# Fitting an antibody to the ribonuclease P protein

How does one antibody satisfy both charged and greasy neighbours? This site on the gammaproteobacterial ribonuclease P protein component mixes arginines and lysines with hydrophobic side chains and exposed backbone, and any polar group that gets buried needs a partner to replace water.

Target sequence: MLGFTKRSRLLNACDYQAVFAGPTARASHPNILLLARSNDLGCPRLGLVIAKKNVRQACQRNRIKRVIRESFRHQQDYIGSIDVIVLARRNLDQLSNPELFQLLSKQWRRLHKSQNKHDKADRISAQS

Starting antibody Fv: VH: QVQLVQSGAEVKKPGSSVKVSCKASGGSFSDNIISWVRQAPGQGLEWMGGIIPILRIANYAQKFQGRVTITADESTSTAYMELSSLRSEDTAVYYCARDDTYGDSPNALEVWGQGTMVTVSS VL: QSVLTQPPSVSGAPGQRVTISCTGGNSNIGAGYDVHWYQQLPGAAPKLLIYGNNKRPSGVPDRFSGSQSGTSASLAITGLQADDEADYYCQSADKKTASLFFGGGTQLTVL

A model of the two together, with the target as the first chain:
């Protein structure tokens, strides 16, 4: 609960639109998509798109949101200075919490690699 | 495999509007950005704008801001581009295009529609 | 004037190597946006040829290659064939305008 403040969240439609208008990094998987854009804030921010068409049960949407936020919180220094949108795809809710954490850890590494042509100083690469 | 099929050719008068459709089949629709790109006869490619259907968030090239509207209908997997206040210089082939669902490089346009010729003449 | 500058034309004989440049700036290629390349044969829709600066989609032969350095990118075609005669476009994104941009295009002639 603590460690995911308003400063770490994409708050409005403009924040989301900026990422979609010009993403600098992408990590794609059959069950989840990460799309990101560099920011100048010195810290990452997170937005979520967990649509009902992809995750039908409200309790599953809430579980997935909590796991993504927790994974993001643990990886903040590694993720670096980017705004990230995490989009659920079909069957994401079939993964257990340990499987979700493992998948997200792999996606943070892929996203960092996709972004890494910018800034080596942001790499806390080995912790994942 | 993903295919994009566009609506047929149109002939329009100056000052009118045109709406071109782009129906996707195979693969995901809602979380892939659909772009619209035009090409005037003998000219290069020009990006007009794009949309991400799941959020209905569209982005437009500055040149077309105010004249173009891009929308998407998730229930039919169809994107639309409407260009208003047509002029003769809007005569072009209009393409829809999108990235690959699983690629890790953003902004690449892997799948293209067949193109829609729009002719604007007095 | 395109944000991304390409030579209007290049030519080469069969079997030779040609390169096509794509020059951008600090708000696009220099800001870390990938460069993508498209081939457009006469009368056809564009086809993705190179993505992510240097990666080939399935079905694109390895005689097509891409590179990126600083604010510029380059497409190289080796073992030039008659069927390579086409228009070639680079494409990237621009941070200042939040837009995608194509280069002006390069007409490749095989002699």
């Amino acid at each position: 609960m603590l460690g995911f403040t308003k400063r770490s969240r994409l708050l409005n439609a403009c924040d989301y639109q900026a990422v979609f208008a010009g993403p600098t990094a992408r990590a794609s998987h059959p069950n989840i998509l990460l799309l990101a854009r560099s920011n100048d804030l010195g810290c990452p921010r997170l937005g979520l798109v967990i649509a009902k068409k992809n995750v039908r049960q409200a309790c599953q949407r809430n579980r997935i949101k909590r796991v993504i936020r927790e994974s993001f919180r643990h990886q903040q220094d590694y993720i670096g200075s980017i705004d990230v949108i995490v989009l659920a795809r079909r069957n994401l809710d079939q993964l257990s919490n340990p499987e979700l954490f493992q998948l997200l850890s792999k996606q943070w590494r892929r996203l960092h690699k996709s972004q890494n042509k910018h800034d080596k100083a942001d790499r806390i690469s080995a912790q994942s | 495999q993903v295919q994009l099929v566009q609506s047929g050719a149109e002939v329009k008068k100056p000052g009118s509007s045109v709406k071109v459709s782009c129906k996707a089949s195979g693969g995901s629709f809602s979380d892939n950005i659909i772009s619209w790109v035009r090409q005037a006869p003998g000219q290069g490619l020009e990006w007009m704008g794009g949309i991400i259907p799941i959020l209905r968030i569209a982005n437009y090239a500055q040149k077309f801001q105010g004249r173009v509207t891009i929308t998407a209908d998730e229930s039919t997997s169809t994107a639309y581009m409407e260009l208003s206040s047509l002029r003769s210089e809007d005569t072009a082939v209009y393409y829809c295009a999108r990235d690959d669902t699983y690629g890790d490089s953003p902004n690449a346009l892997e799948v293209w529609g067949q193109g829609t010729m729009v002719t604007v003449s007095s | 004037q395109s944000v991304l500058t390409q030579p209007p034309s290049v030519s080469g004989a069969p079997g030779q190597r040609v390169t096509i440049s794509c020059t951008g700036g600090n708000s696009n290629i220099g800001a870390g946006y990938d460069v993508h390349w498209y081939q457009q044969l006469p009368g056809a829709a564009p086809k993705l040829l190179i993505y992510g600066n240097n990666k080939r989609p399935s079905g694109v032969p390895d005689r097509f290659s891409g590179s990126q350095s600083g604010t510029s990118a380059s497409l190289a075609i080796t073992g030039l064939q008659a069927d390579d005669e086409a228009d070639y476009y680079c494409q990237s994104a621009d941070k200042k305008t939040a837009s995608l941009f194509f280069g002006g295009g390069t007409q490749l002639t095989v002699l």

All structures and effects here are computed, with each outcome resting on a model's assessment of the interface rather than on a measurement. Numbering runs sequentially along each chain.

## CDR-H2 and its neighbours

True or false: heavy-chain I57S/Y102F strengthens predicted binding?

Result: False; predicted binding gets far weaker. Originally, I57 in CDR-H2 rests against target Q17, and Y102 in CDR-H3 against target P30. The variant cannot be placed reliably, so its contacts are unknown, and neither change can be blamed alone.

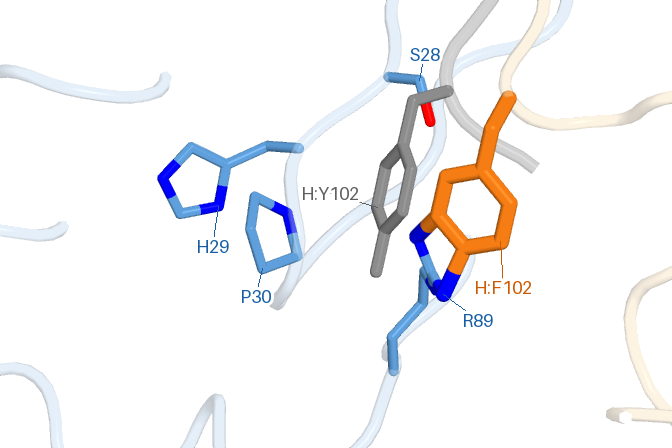
Heavy-chain Y102F, with the old side chain gray, the new one orange, and target S28, H29, P30 and R89 blue. Only one of the repeated predictions is pictured each time, with dashes for its possible hydrogen bonds; the text goes by what most predictions agree on, which may be fewer bonds.

Heavy-chain I57P: keep or toss, binding-wise?

Result: Toss; modelled binding worsens greatly. Isoleucine meets target Q17, whereas proline yields no trustworthy arrangement of the complex. Proline restricts the backbone and lacks an amide hydrogen, so it may distort CDR-H2.

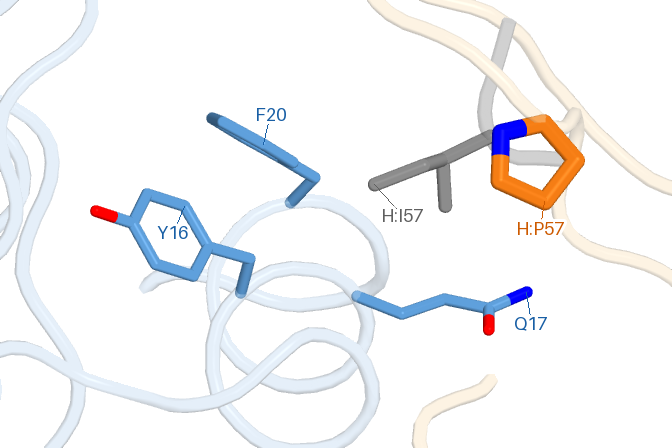
Heavy-chain I57P with target Y16, Q17 and F20.

Should heavy-chain I52L/I57L be avoided?

Result: No, it boosts predicted binding and becomes the running best. In CDR-H2, L52 retains the contact with target F20, while L57 reaches beyond target Q17 to A13 and F20. Heavy-chain L55 gains target Y16, though heavy-chain T101 loses a backbone hydrogen bond to target S28. Leucine's shape may cover this helix better, but the changes are not tested separately.

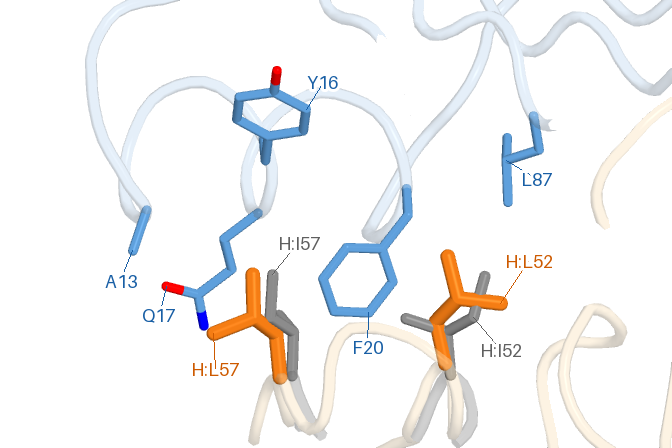
Heavy-chain I52L/I57L with target A13, Y16, Q17, F20 and L87.

## The heavy-chain loops along strand and helix

True or false: heavy-chain S105V strengthens predicted binding?

Result: True, computed binding improves, and the change is carried forward. Serine in CDR-H3 only grazes target R26, while valine makes a backbone hydrogen bond to it. Heavy-chain T101 gains hydrogen bonds to target S28 and R89, though heavy-chain P106 leaves target T24. Valine's side chain cannot hydrogen-bond, so it probably helps by favoring an extended backbone.

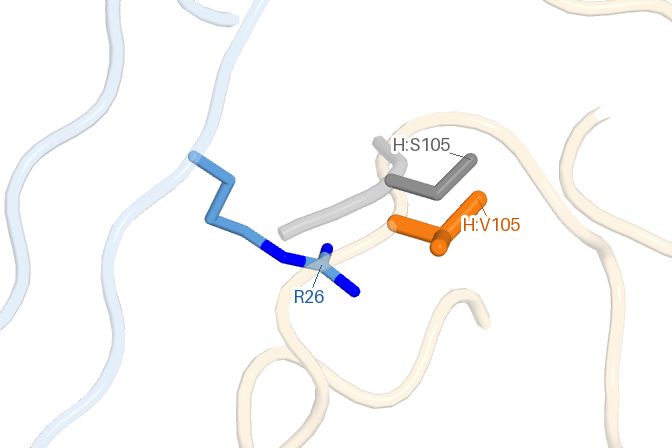
Heavy-chain S105V with target R26.

Heavy-chain L52F: keep or toss?

Result: Either; predicted binding is about the same, and the running best retains leucine. Phenylalanine preserves the contact with target F20 and adds target L87. There seems to be room for a ring, but little reward.

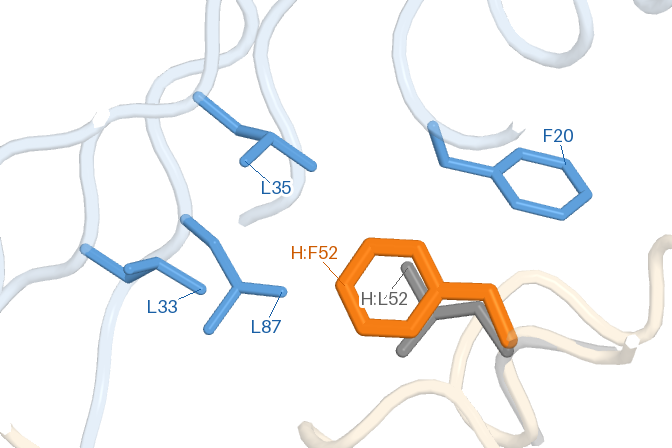
Heavy-chain L52F with target F20, L33, L35 and L87.

Should heavy-chain T101Y be avoided?

Result: Yes, expected binding drops. Threonine in CDR-H3 lies against target R26 and L33 and hydrogen-bonds to target S28 and R89. Tyrosine keeps the backbone bond to S28 but merely leans on R89, losing the rest. Its ring may be too bulky for this polar network.

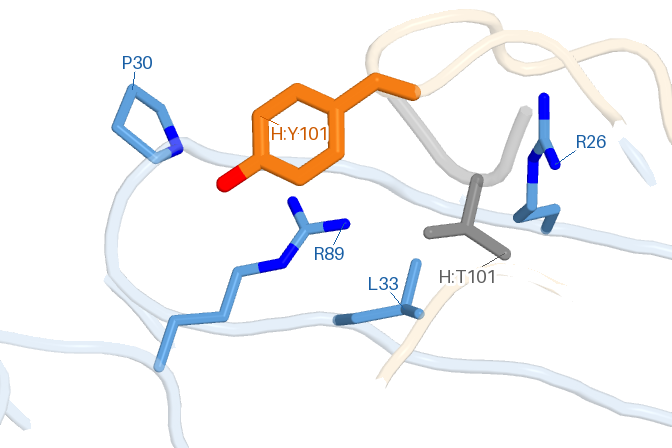
Heavy-chain T101Y with target R26, P30, L33 and R89.

True or false: heavy-chain L57F strengthens predicted binding?

Result: False; modelled binding gets weaker. The ring stays on target F20 and trades target A13 for Q17. Over in CDR-H3, D100 and T101 lose hydrogen bonds to target R26, S28 and R89, suggesting that rigid bulk here unsettles the neighbouring loop.

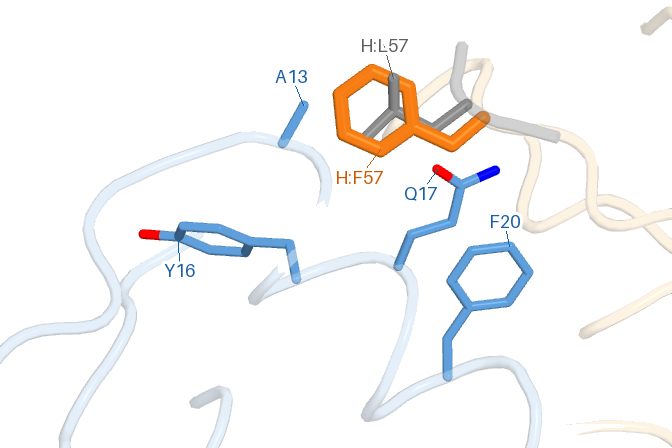
Heavy-chain L57F with target A13, Y16, Q17 and F20.

Heavy-chain P106S: keep or toss?

Result: Toss; predicted binding worsens. Proline in CDR-H3 covers target P23, A25 and R26, whereas serine holds only R26, adding a hydrogen bond to its backbone. The antibody shifts, gaining some contacts but losing those with target A13 and A51. The new bond apparently cannot replace the lost nonpolar coverage.

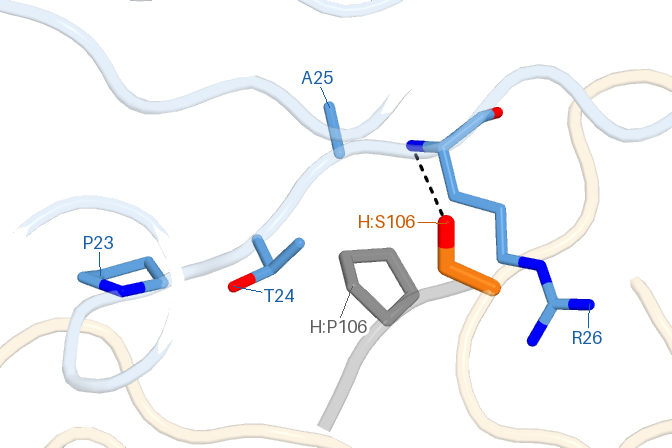
Heavy-chain P106S with target P23, T24, A25 and R26.

Should heavy-chain L52A be avoided?

Result: Yes, computed binding drops sharply. Alanine still touches target F20, but heavy-chain L57 no longer does, and heavy-chain T101 loses a hydrogen bond to target R89. New contacts elsewhere do not compensate. Since leucine and phenylalanine fare alike, alanine probably leaves too much space unfilled.

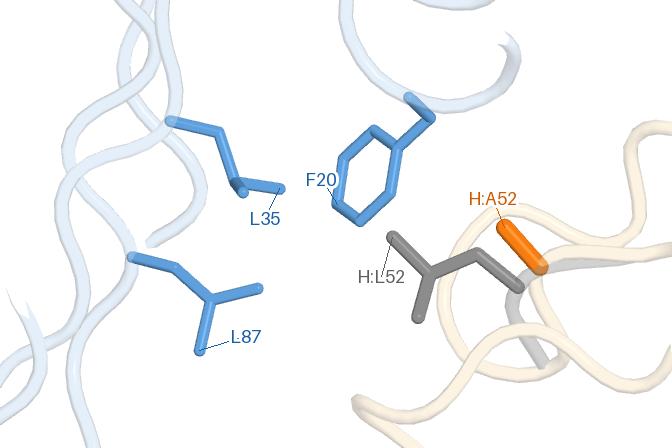
Heavy-chain L52A with target F20, L35 and L87.

True or false: heavy-chain P106L strengthens predicted binding?

Result: True, modelled binding improves, making this the running best. Leucine keeps target P23, A25 and R26 and adds T24. Heavy-chain L57 moves from target A13 to Y16, and light-chain A98 meets target A21, although heavy-chain D100 and T101 lose backbone hydrogen bonds. Together with the serine variant, this suggests that the position rewards nonpolar coverage.

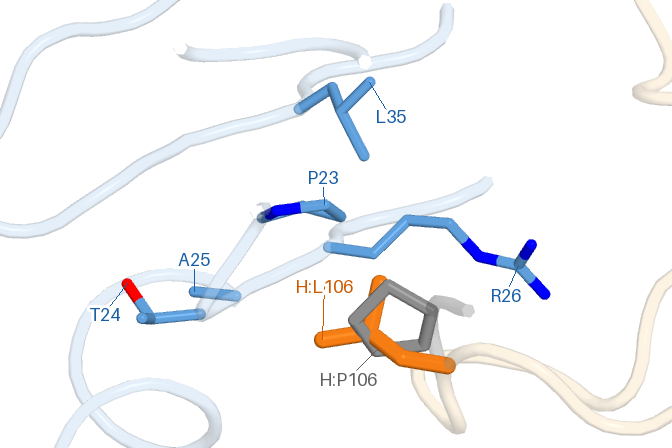
Heavy-chain P106L with target P23, T24, A25, R26 and L35.

## The light-chain loops and CDR-H2

Light-chain Y33R/D34F: keep or toss?

Result: Toss; predicted binding worsens greatly. In CDR-L1, Y33 rests on target H118 and D34 forms a salt bridge with target K117. Their replacements hardly reach the target, and light-chain G32 loses its backbone hydrogen bond to target H118. A more positive loop plausibly suits this basic helix poorly, but each change's share is unknown.

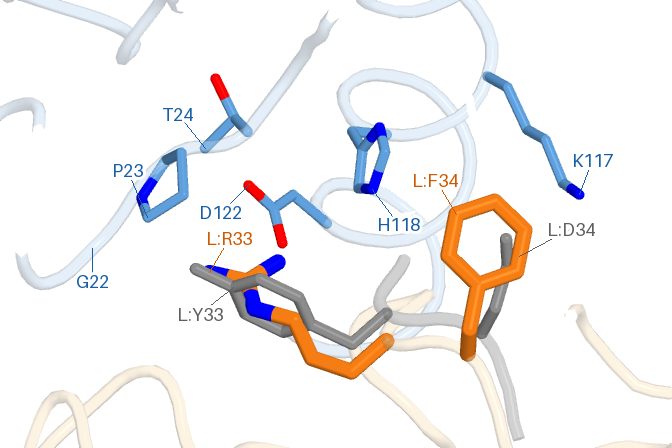
Light-chain Y33R/D34F with target residues including T24, K117 and H118.

Should heavy-chain L57M be avoided?

Result: Not necessarily; it is predicted to be roughly neutral, and leucine stays. Methionine keeps target Y16 and F20 and adds A13 and Q17, while light-chain G32 loses its bond to target H118. A flexible chain may fit where phenylalanine struggles, without bettering leucine.

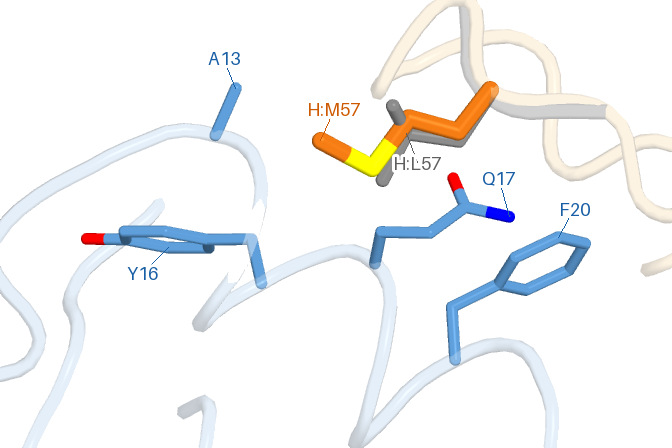
Heavy-chain L57M with target A13, Y16, Q17 and F20.

True or false: light-chain A31G strengthens predicted binding?

Result: False; computed binding is essentially unchanged, so alanine remains. Both residues make a backbone hydrogen bond from CDR-L1 to target H118, which suggests the methyl group matters little.

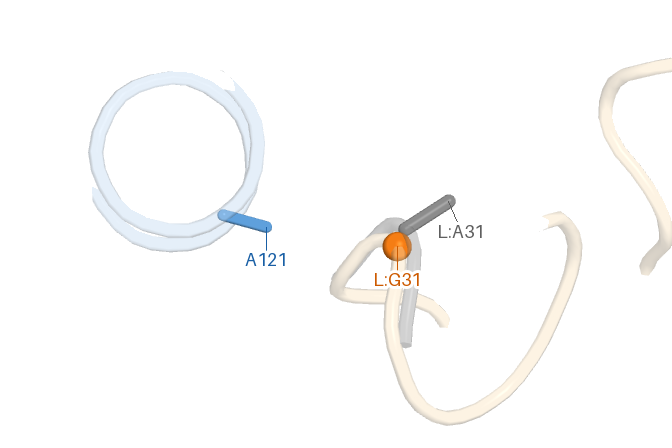
Light-chain A31G with target A121.

Light-chain A93H: keep or toss?

Result: Either; expected binding is largely unaffected, and the running best stands. Alanine in CDR-L3 has no consistent target contact, and histidine only brushes target A21 and G22. Heavy-chain Y102 gains target R89, without evident benefit.

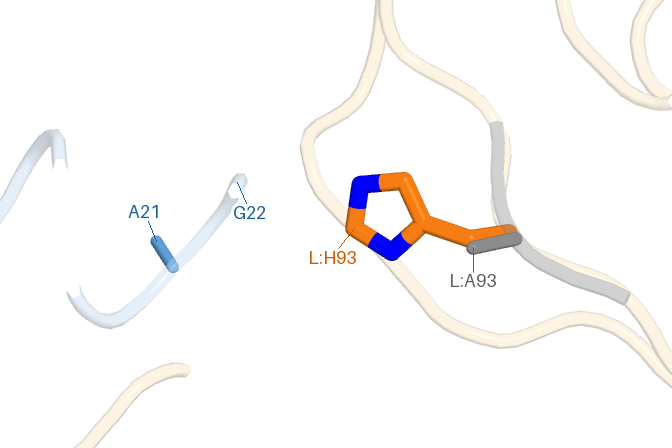
Light-chain A93H with target A21 and G22.

## The whole interface

The best design carries heavy-chain I52L/I57L/S105V/P106L. Its interface is confidently modelled, and its predicted binding is far better than the starting antibody's.

Final sequence: VH: QVQLVQSGAEVKKPGSSVKVSCKASGGSFSDNIISWVRQAPGQGLEWMGGILPILRLANYAQKFQGRVTITADESTSTAYMELSSLRSEDTAVYYCARDDTYGDVLNALEVWGQGTMVTVSS VL: QSVLTQPPSVSGAPGQRVTISCTGGNSNIGAGYDVHWYQQLPGAAPKLLIYGNNKRPSGVPDRFSGSQSGTSASLAITGLQADDEADYYCQSADKKTASLFFGGGTQLTVL

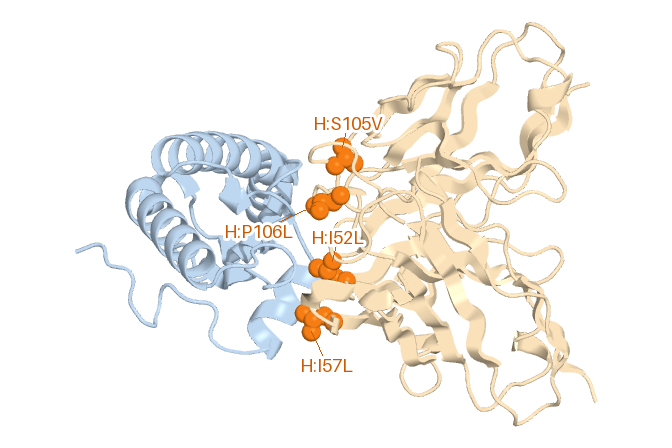
The final complex, with the target pale blue, the binder pale orange, and side chains that differ from the start as orange spheres.

What does this target want? Around target Y16 and F20, the predictions favor substantial hydrophobic side chains: leucine or phenylalanine at heavy-chain 52, and leucine or methionine at heavy-chain 57. Along target P23 to R26, they favor valine at heavy-chain 105 and leucine at 106, with threonine preferred to tyrosine at 101.

The final model also pairs heavy-chain D31, E74, D99 and D104 with target R89, K53, R26 and R110, respectively, and light-chain D34 with target K117, though none of these salt bridges is tested alone.

The predictions disfavor alanine at heavy-chain 52, proline or phenylalanine at 57, and serine at 106, as well as heavy-chain I57S/Y102F and light-chain Y33R/D34F. Overall, they favor well-fitted nonpolar side chains on the helix and strand, with the acidic partners of the target's positive charges left in place.